Side-chain recognition between a minibinder and a Burkholderiales inclusion body protein

The surface covered by the binder was largely a stretch of strands bearing aliphatic and aromatic side chains, bordered by loops and scattered charges. The target was an inclusion body protein from Burkholderiales, possibly a single domain of it, and the binder was a helical protein of 91 residues.

Target sequence: MPNSEIIKILVVIDAERILRDHTPNGSQPVPLKNAGKGYAYLLTEWSDTDQYQGTTTFKSGWVNEQDQEEGGYSLNVRAKAGDIVQWRAVSLTSPFQYRCYLKGLEYGSWSNITAPQSKTKPLAYTVATPGAPPSGGMTIVPANDYWWESTVQNSNRQPYNLLYTIVDNNGSNRGIFSHDPYIT

Starting binder: SGVFKIVLYILKRIFFRNGGDGDPPEIIQAKALTASIILNFFMDDPDSPDAKMAKKIQDKINKAVKNMKALRAVFKELDVDVEEFNKEMNS

Co-folded model of the target and the binder:
Amino acid sequence: MPNSEIIKILVVIDAERILRDHTPNGSQPVPLKNAGKGYAYLLTEWSDTDQYQGTTTFKSGWVNEQDQEEGGYSLNVRAKAGDIVQWRAVSLTSPFQYRCYLKGLEYGSWSNITAPQSKTKPLAYTVATPGAPPSGGMTIVPANDYWWESTVQNSNRQPYNLLYTIVDNNGSNRGIFSHDPYIT
Amino acid sequence: SGVFKIVLYILKRIFFRNGGDGDPPEIIQAKALTASIILNFFMDDPDSPDAKMAKKIQDKINKAVKNMKALRAVFKELDVDVEEFNKEMNS
């Protein structure tokens, strides 16, 4: 399709709250309580995200939940055949305590998008330097951009679960959690 | 309404969890790293309105990482900045 677009979704999770409120079950994903409200926030880059209106039957579309204090724990993006959707995750807790990444996306069949596949590339972040001299200091921190990517095959709704892994700063797995973005 | 209202809510959660008062500078800077990861999501096209707003948020936070009192003042300013941004984008 001409003019294919890249639709980026950032999932921000509250890893500390998830671990506080949930009991991990080894390698088995534990569903987030409250359908993810208060634990996960889905963001999209579009400057026109406010053009979508909530409906009871989304096939594609972005929905921001109206609870301003909790934000958008569900999202249904508006996409057309040939568009690329990308999912990234980050924890809103300090990276020195807990980190998260998308373990994957899960559903019984991928009818409306290609099966999501993981991708990575080098990335750098600019951050304030600890203990910097009186003038503000900035440091570039190298990292990897890590996302899951799929190509949209049609505009029909594709249900899916997001799977998150939370690790501590020693590299230990603290649990696997699942989230069905609330789309109604 | 606007995605940056949600972004500010998340950033306030990052910096002011458990009150935030008394955080040492290295913890404040670790929180700033998390904020930068989130804001950088919006910066692929530096000329886009979203990238400009995200950059403004990042710059104001980075100037204020000295202590939580400075950050609280910055977030009051940012609430206004995001409301003005939303008005411009919807007009």
């Amino acid at each position: 399709m001409p003019n294919s677009e890249i639709i980026k979704i950032l999932v921000v999770i509250d890893a500390e709250r998830i671990l506080r409120d949930h009991t991990p079950n080894g390698s088995q994903p534990v569903p987030l309580k409250n359908a993810g409200k208060g634990y996960a926030y889905l963001l999209t880059e579009w400057s026109d995200t406010d053009q979508y209106q909530g409906t009871t039957t989304f096939k594609s579309g972005w929905v921001n939940e109206q609870d301003q204090e909790e934000g958008g724990y569900s999202l249904n993006v508006r996409a057309k055949a040939g568009d690329i959707v990308q999912w990234r995750a980050v924890s809103l807790t300090s990276p020195f305590q807990y980190r998260c990444y998308l373990k994957g996306l899960e559903y019984g069949s991928w009818s409306n998008i290609t099966a999501p596949q993981s991708k990575t590339k080098p990335l750098a972040y600019t951050v304030a330097t600890p203990g910097a001299p009186p003038s503000g200091g900035m440091t570039i921190v190298p990292a990897n951009d890590y996302w899951w990517e799929s190509t949209v095959q049609n505009s029909n709704r594709q249900p899916y679960n997001l799977l998150y892994t939370i690790v501590d700063n020693n590299g230990s797995n603290r649990g696997i959690f699942s989230h069905d973005p609330y789309i109604t | 309404s606007g995605v940056f209202k949600i972004v500010l809510y998340i950033l306030k959660r990052i910096f002011f969890r458990n009150g935030g008062d008394g955080d040492p500078p290295e913890i404040i800077q670790a929180k700033a790293l998390t904020a930068s990861i989130i804001l950088n999501f919006f910066m692929d096209d530096p000329d886009s309105p979203d990238a400009k707003m995200a950059k403004k948020i990042q710059d104001k936070i980075n100037k204020a990482v000295k202590n939580m009192k400075a950050l609280r003042a910055v977030f009051k300013e940012l609430d206004v900045d995001v409301e003005e941004f939303n008005k411009e984008m919807n007009s």

All structures and binding effects described here were computed, and none was measured. Each mutant was built from, and compared with, the best design so far, called the reference.

(1) I10G and F42Y were examined together, and the prediction was greatly reduced binding. In the reference, I10 of the binder's first helix lay against target V12, Y41, L43 and L92, while F42 of the second helix met target L43 and E45. The mutant could not be placed reliably. Glycine removes a hydrophobic anchor and destabilizes helices, a plausible cause, although the added hydroxyl at 42 may have contributed.

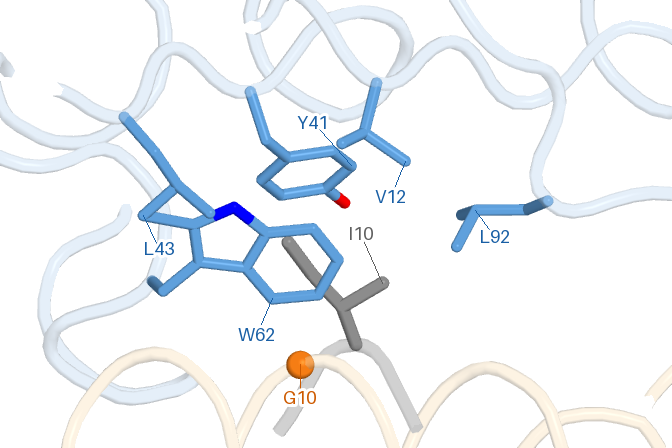
The I10G site with target V12, Y41, L43 and L92, showing the old side chain in gray, the new residue in orange and the target in blue. The close-ups each come from a single predicted structure, whose polar contacts are dashed; the discussion ignores those that don't recur across predictions.

(2) Introduced together, I28T and N62F improved the predicted affinity. Neither residue at binder position 28 touched the target consistently. In the third helix, N62 had met target M138, and phenylalanine reached V127 as well, while binder Y9 gained contact with target Q68. Wider nonpolar coverage at 62 was the likelier explanation, though it was not tested alone. Both substitutions entered the reference.

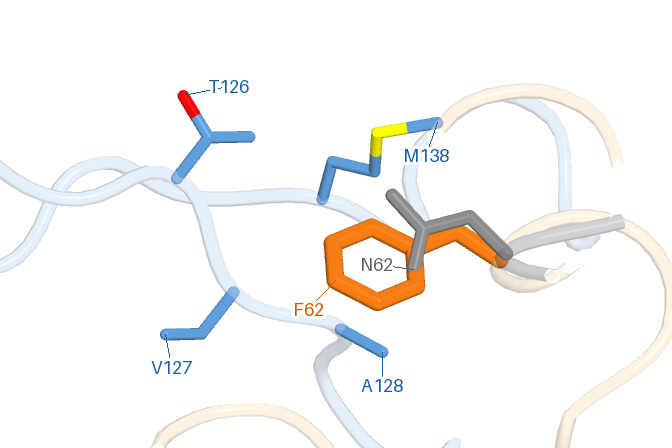
N62F beside target T126, V127, A128 and M138.

(3) Given F41M and D44E, the mutant was expected to fall short of the reference. Binder F41 had rested on target K8, I9, L10, L43 and T44, with a backbone hydrogen bond to K8. Methionine lost that bond and the I9 contact, whereas glutamate at loop position 44 preserved the salt bridge to K8. Binder Y9 also lost its hydrogen bond to target E69. The pattern suggested that a flexible chain filled the site less well than a flat ring.

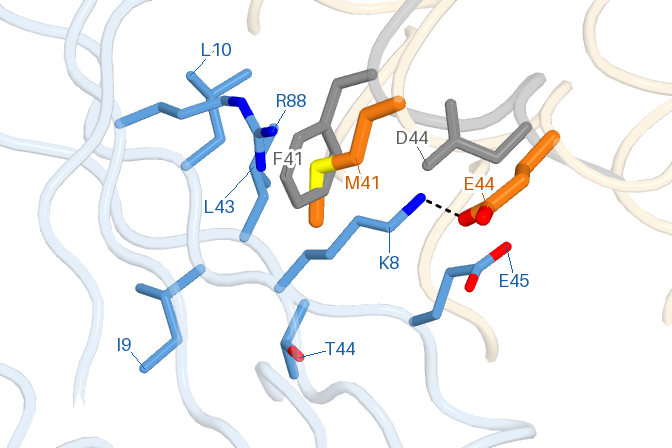
F41M and D44E with target K8, I9, L10, L43 and T44.

(4) Judged against the reference, the Y9F and I38Y mutant had a far looser predicted hold. Binder Y9 had lain against target Y41, Q68 and E69, hydrogen-bonding to the E69 backbone, and I38 had covered target L10 and V12. No dependable complex emerged. Removal of the hydroxyl at 9, crowding by a large ring at 38, or both could have been responsible.

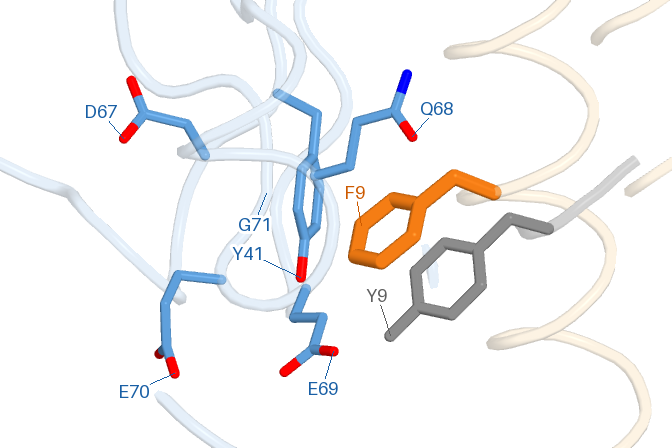
Y9F near target Y41, Q68 and E69.

(5) The K66V mutant was predicted to bind about as well as the reference. This binder loop lysine only grazed target P130 and A132, and valine only grazed G131. With so little contact, neither charge nor shape appeared to matter, and the reference was retained.

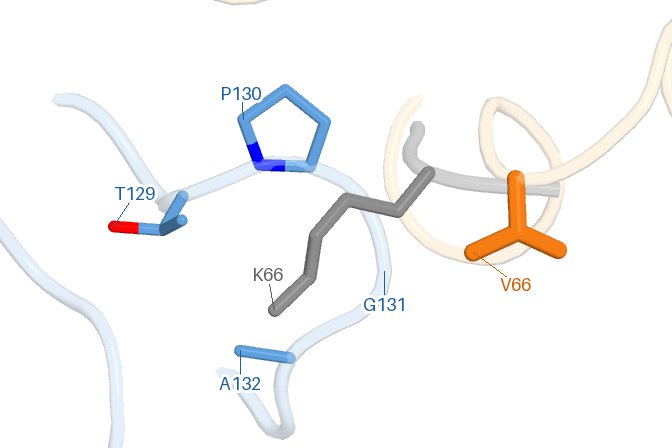
K66V beside target P130, G131 and A132.

(6) T34D was examined next, with reduced binding as the predicted result. In the binder's second helix, threonine had brushed target S91, L92 and P95, and aspartate brushed T93, S94 and P95. Binder N40 lost contact with target Y125. These small shifts explained little, but a carboxylate may have been costly to shield from water beside this uncharged segment.

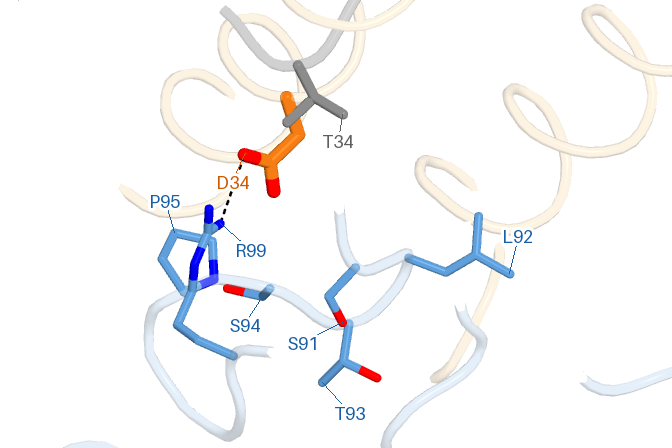
T34D alongside target residues S91 to P95.

(7) Placed in the binder's first helix, I6F compromised the predicted affinity. Isoleucine had met target L43 and G61, while phenylalanine met Y41, L43, E70 and G71. Meanwhile binder Y9 lost target Y41, and binder F42 lost target L43. The larger ring seemed to have made its contacts at its neighbours' expense.

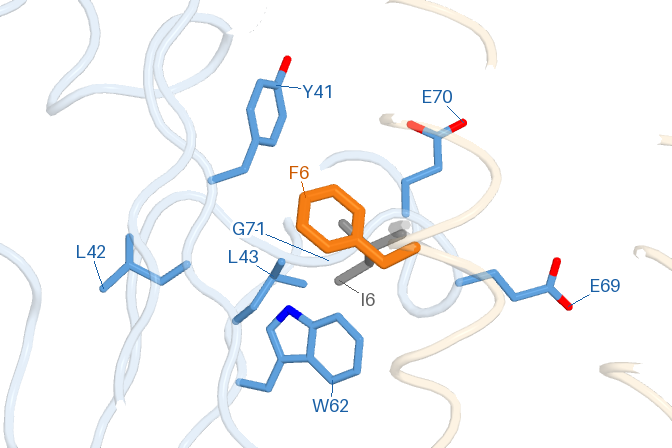
I6F among target Y41, L43, E70 and G71.

(8) With A32T, the mutant was expected to surpass the reference. Alanine in the binder's second helix had touched only target A128. Threonine kept that contact, reached V127 and hydrogen-bonded to the A128 backbone, although binder Y9 lost target Q68. A side chain offering both methyl and hydroxyl groups apparently suited a strand with nonpolar side chains and an accessible backbone. A32T was carried forward.

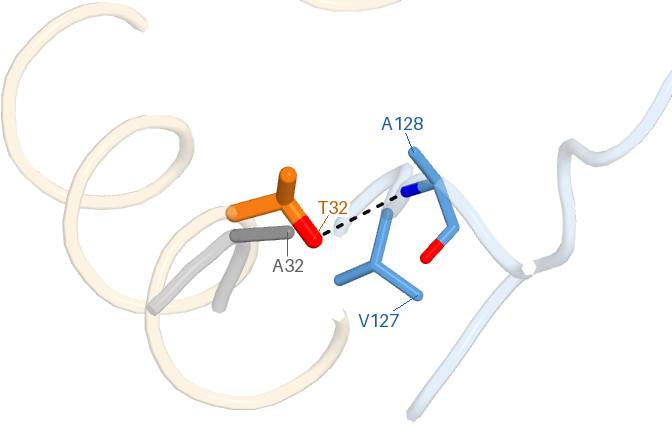
A32T with target V127 and A128.

(9) Relative to the new reference, the modelled hold of the I10K and S36I mutant was much weaker. Binder I10 had occupied the patch of target V12, Y41, L43 and L92, and S36 had touched Y125 while hydrogen-bonding to the T126 backbone. The mutant found no convincing placement. Lysine brought charge to a hydrophobic site and isoleucine removed a hydroxyl, so either could have done the damage.

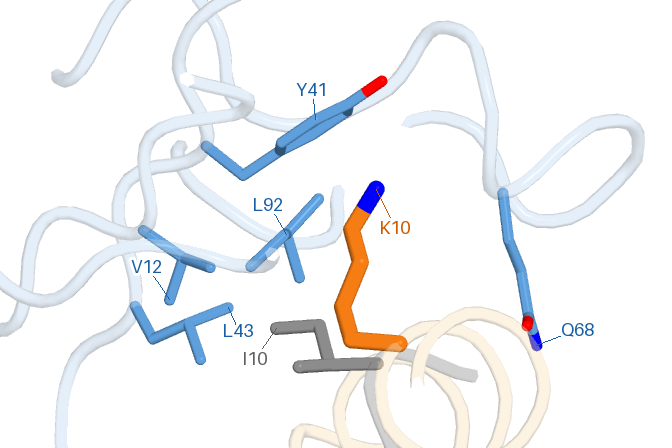
I10K facing target V12, Y41, L43 and L92.

(10) The I37P mutant was predicted to bind more tightly than the reference. Isoleucine had contacted target V90 and Y125, and proline kept only Y125. Nearby, binder L33 exchanged target Y125 for F96, T34 settled against L92, and Q29 lost V127; farther off, Y9 regained Q68. Proline usually disrupts helices, but here it may have adjusted the second helix to fit the surface. It was adopted.

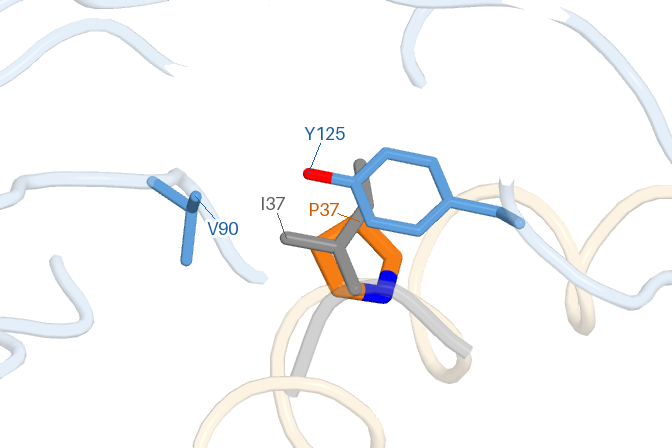
I37P with target V90 and Y125.

(11) K66V was examined again on the updated reference, and the prediction was essentially unchanged binding. The binder's lysine skimmed target G131 and G136, and valine skimmed G131 alone. The position remained peripheral, and lysine stayed.

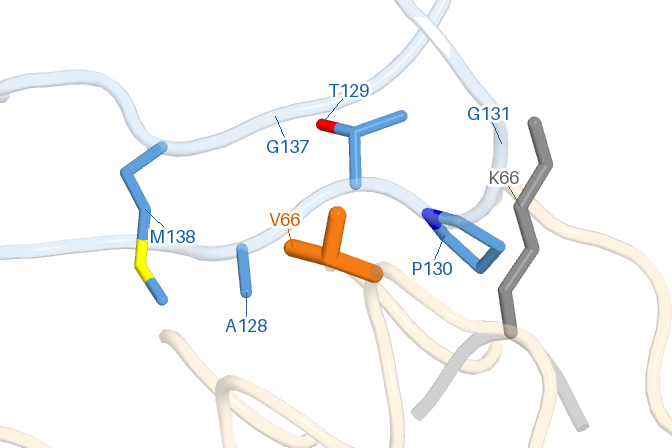
K66V near target P130, G131 and M138, with the old binder superimposed on the new pose.

(12) Introduced as a pair, Q29I and F62H lowered the computed affinity. Binder Q29 had met target A128 and P130, but isoleucine retained only P130. Histidine at 62 kept M138 and reached A128 while giving up T126 and V127. Binder T32 also lost V127, I38 lost L10, and the salt bridge from K5 to target E65 disappeared. A smaller, more polar ring probably covered the strand less well, though the two substitutions could not be separated.

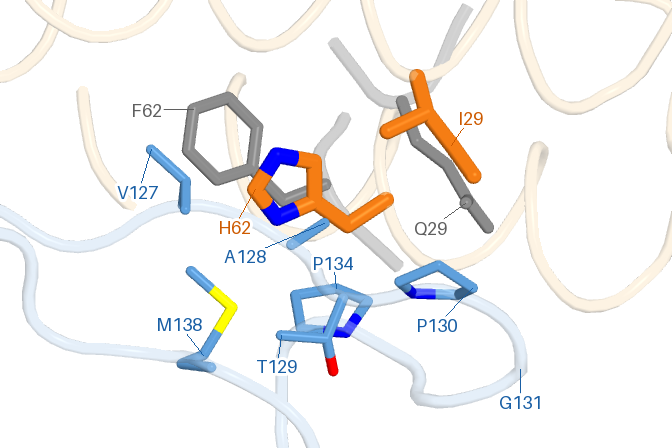
F62H and Q29I with target V127, A128, P130 and M138.

(13) Given L33V, the mutant was expected to roughly equal the reference. Leucine in the binder's second helix had touched target F96 and V127, and valine touched P95 and V127. One nonpolar contact apparently stood in for another, and the lost salt bridge between binder K5 and target E65 had no evident cost. Leucine was kept.

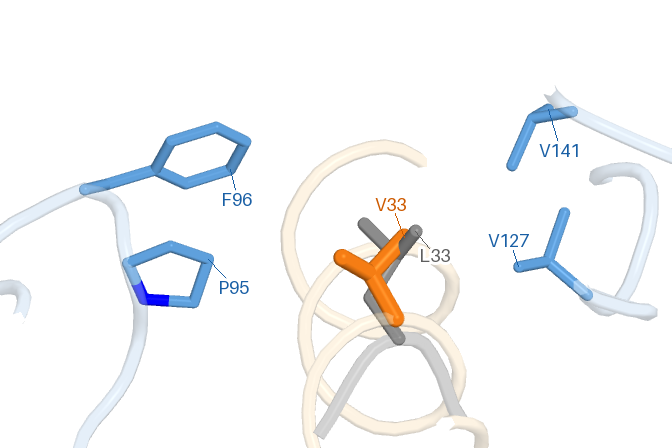
L33V among target P95, F96 and V127.

(14) Against the reference, the predicted hold of the T34Q and D44S mutant was neither clearly firmer nor looser. Glutamine kept threonine's contact with target L92 and hydrogen-bonded to the backbone of S91, L92 and T93. Serine replaced the salt bridge to target K8 with a hydrogen bond. Elsewhere, binder I27 reached target F96, but Y9 lost its bond to E69 and R17 its bridge to E16. Gains and losses may have cancelled, and neither substitution was kept.

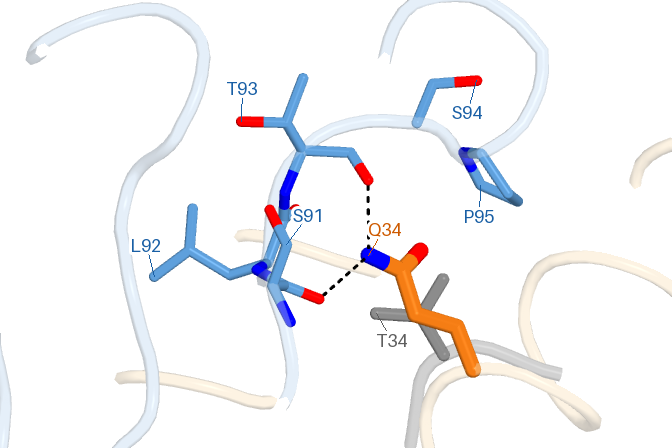
T34Q alongside target S91, L92 and T93.

(15) The Q29A mutant was predicted to bind far less tightly than the reference. Glutamine in the binder's second helix had lain against target A128 and P130, and with alanine no trustworthy arrangement was found. This single substitution suggested that reach mattered here, consistent with the shorter isoleucine losing A128. The modest contacts did not fully explain so large an effect.

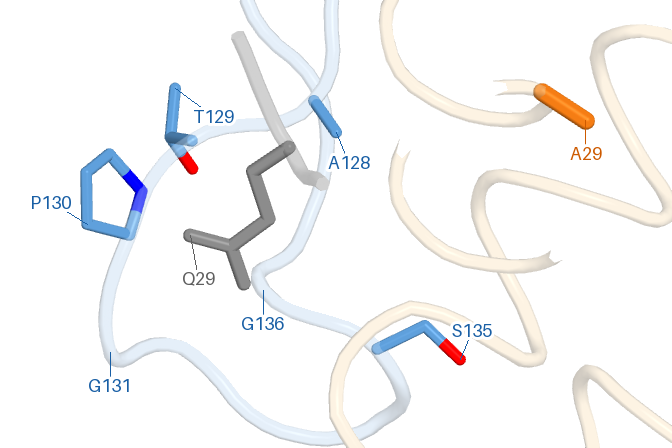
Q29A near target A128 and P130, with the mutant superimposed on the earlier design's pose.

(16) F41Y and Q58H were examined together, giving a prediction of sharply reduced binding. Binder F41 had rested on target K8, I9, L10 and T44, and Q58 in the third helix had touched T126. The mutant's position on the target was left uncertain. A hydroxyl may have been hard to accommodate at the closely surrounded position 41, but the histidine could not be excluded as the cause.

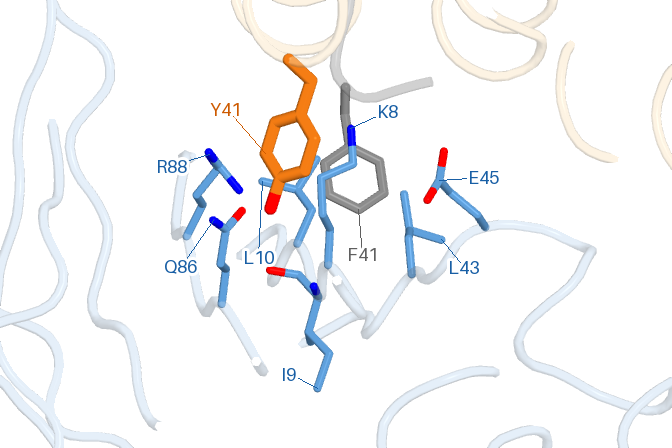
F41Y near target K8, I9 and L10, with the mutant superimposed on the earlier design's pose.

(17) Introduced into the binder's third helix, A64S left the predicted affinity about the same. Neither alanine nor serine made lasting contact with the target, and the salt bridge from binder K5 to target E65 again vanished without apparent penalty. The reference stood.

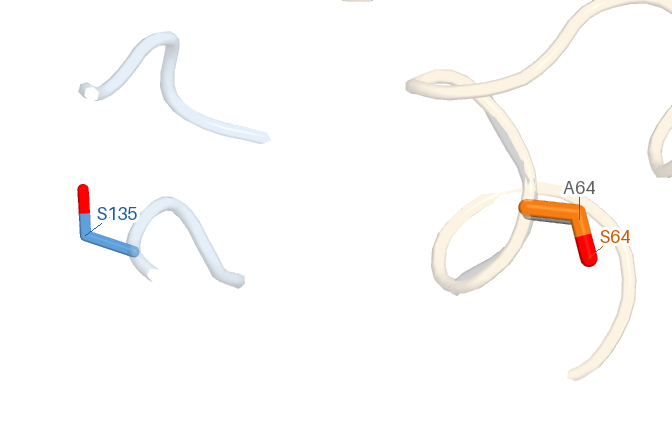
A64S with target S135.

The best design was mutant 10, which carried I28T, A32T, I37P and N62F. Its interface was modelled with confidence, and its predicted binding was far better than that of the starting binder.

Final binder: SGVFKIVLYILKRIFFRNGGDGDPPEITQAKTLTASPILNFFMDDPDSPDAKMAKKIQDKIFKAVKNMKALRAVFKELDVDVEEFNKEMNS

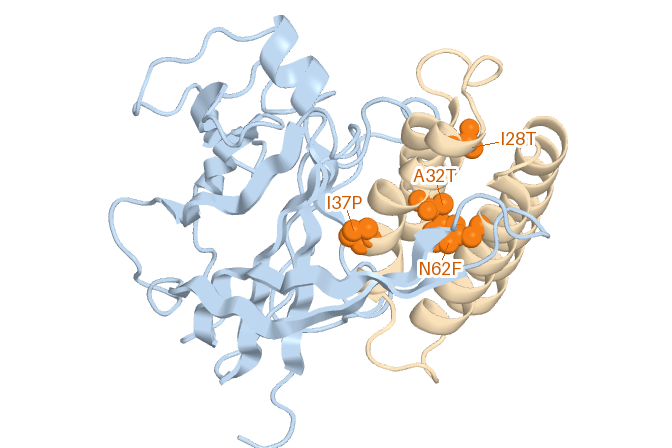
The whole final complex, with the target in pale blue, the binder in pale orange and side chains differing from the start as orange spheres.

The predictions favored a binder that covered two regions of this target. Over target L10, V12, Y41, L43 and L92, they favored aliphatic side chains at binder positions 6, 10 and 38, flanked by Y9, F41 and F42, although most of these were varied only in pairs. Along target Y125 to P130 and neighbouring M138, they favored glutamine at 29, threonine at 32, proline at 37 and phenylalanine at 62, with S36 bonding to the backbone. Binder R13, R17 and D44 supplied charges complementary to target D14, E16 and K8.

Position 33 tolerated a smaller hydrophobe, and 64 and 66 were indifferent to the changes tried. The clearest things to avoid were a bulky ring at 6, truncation at 29 and aspartate at 34. On the evidence of paired substitutions, the predictions also disfavored glycine or lysine at 10 and replacement of the phenylalanine at 41.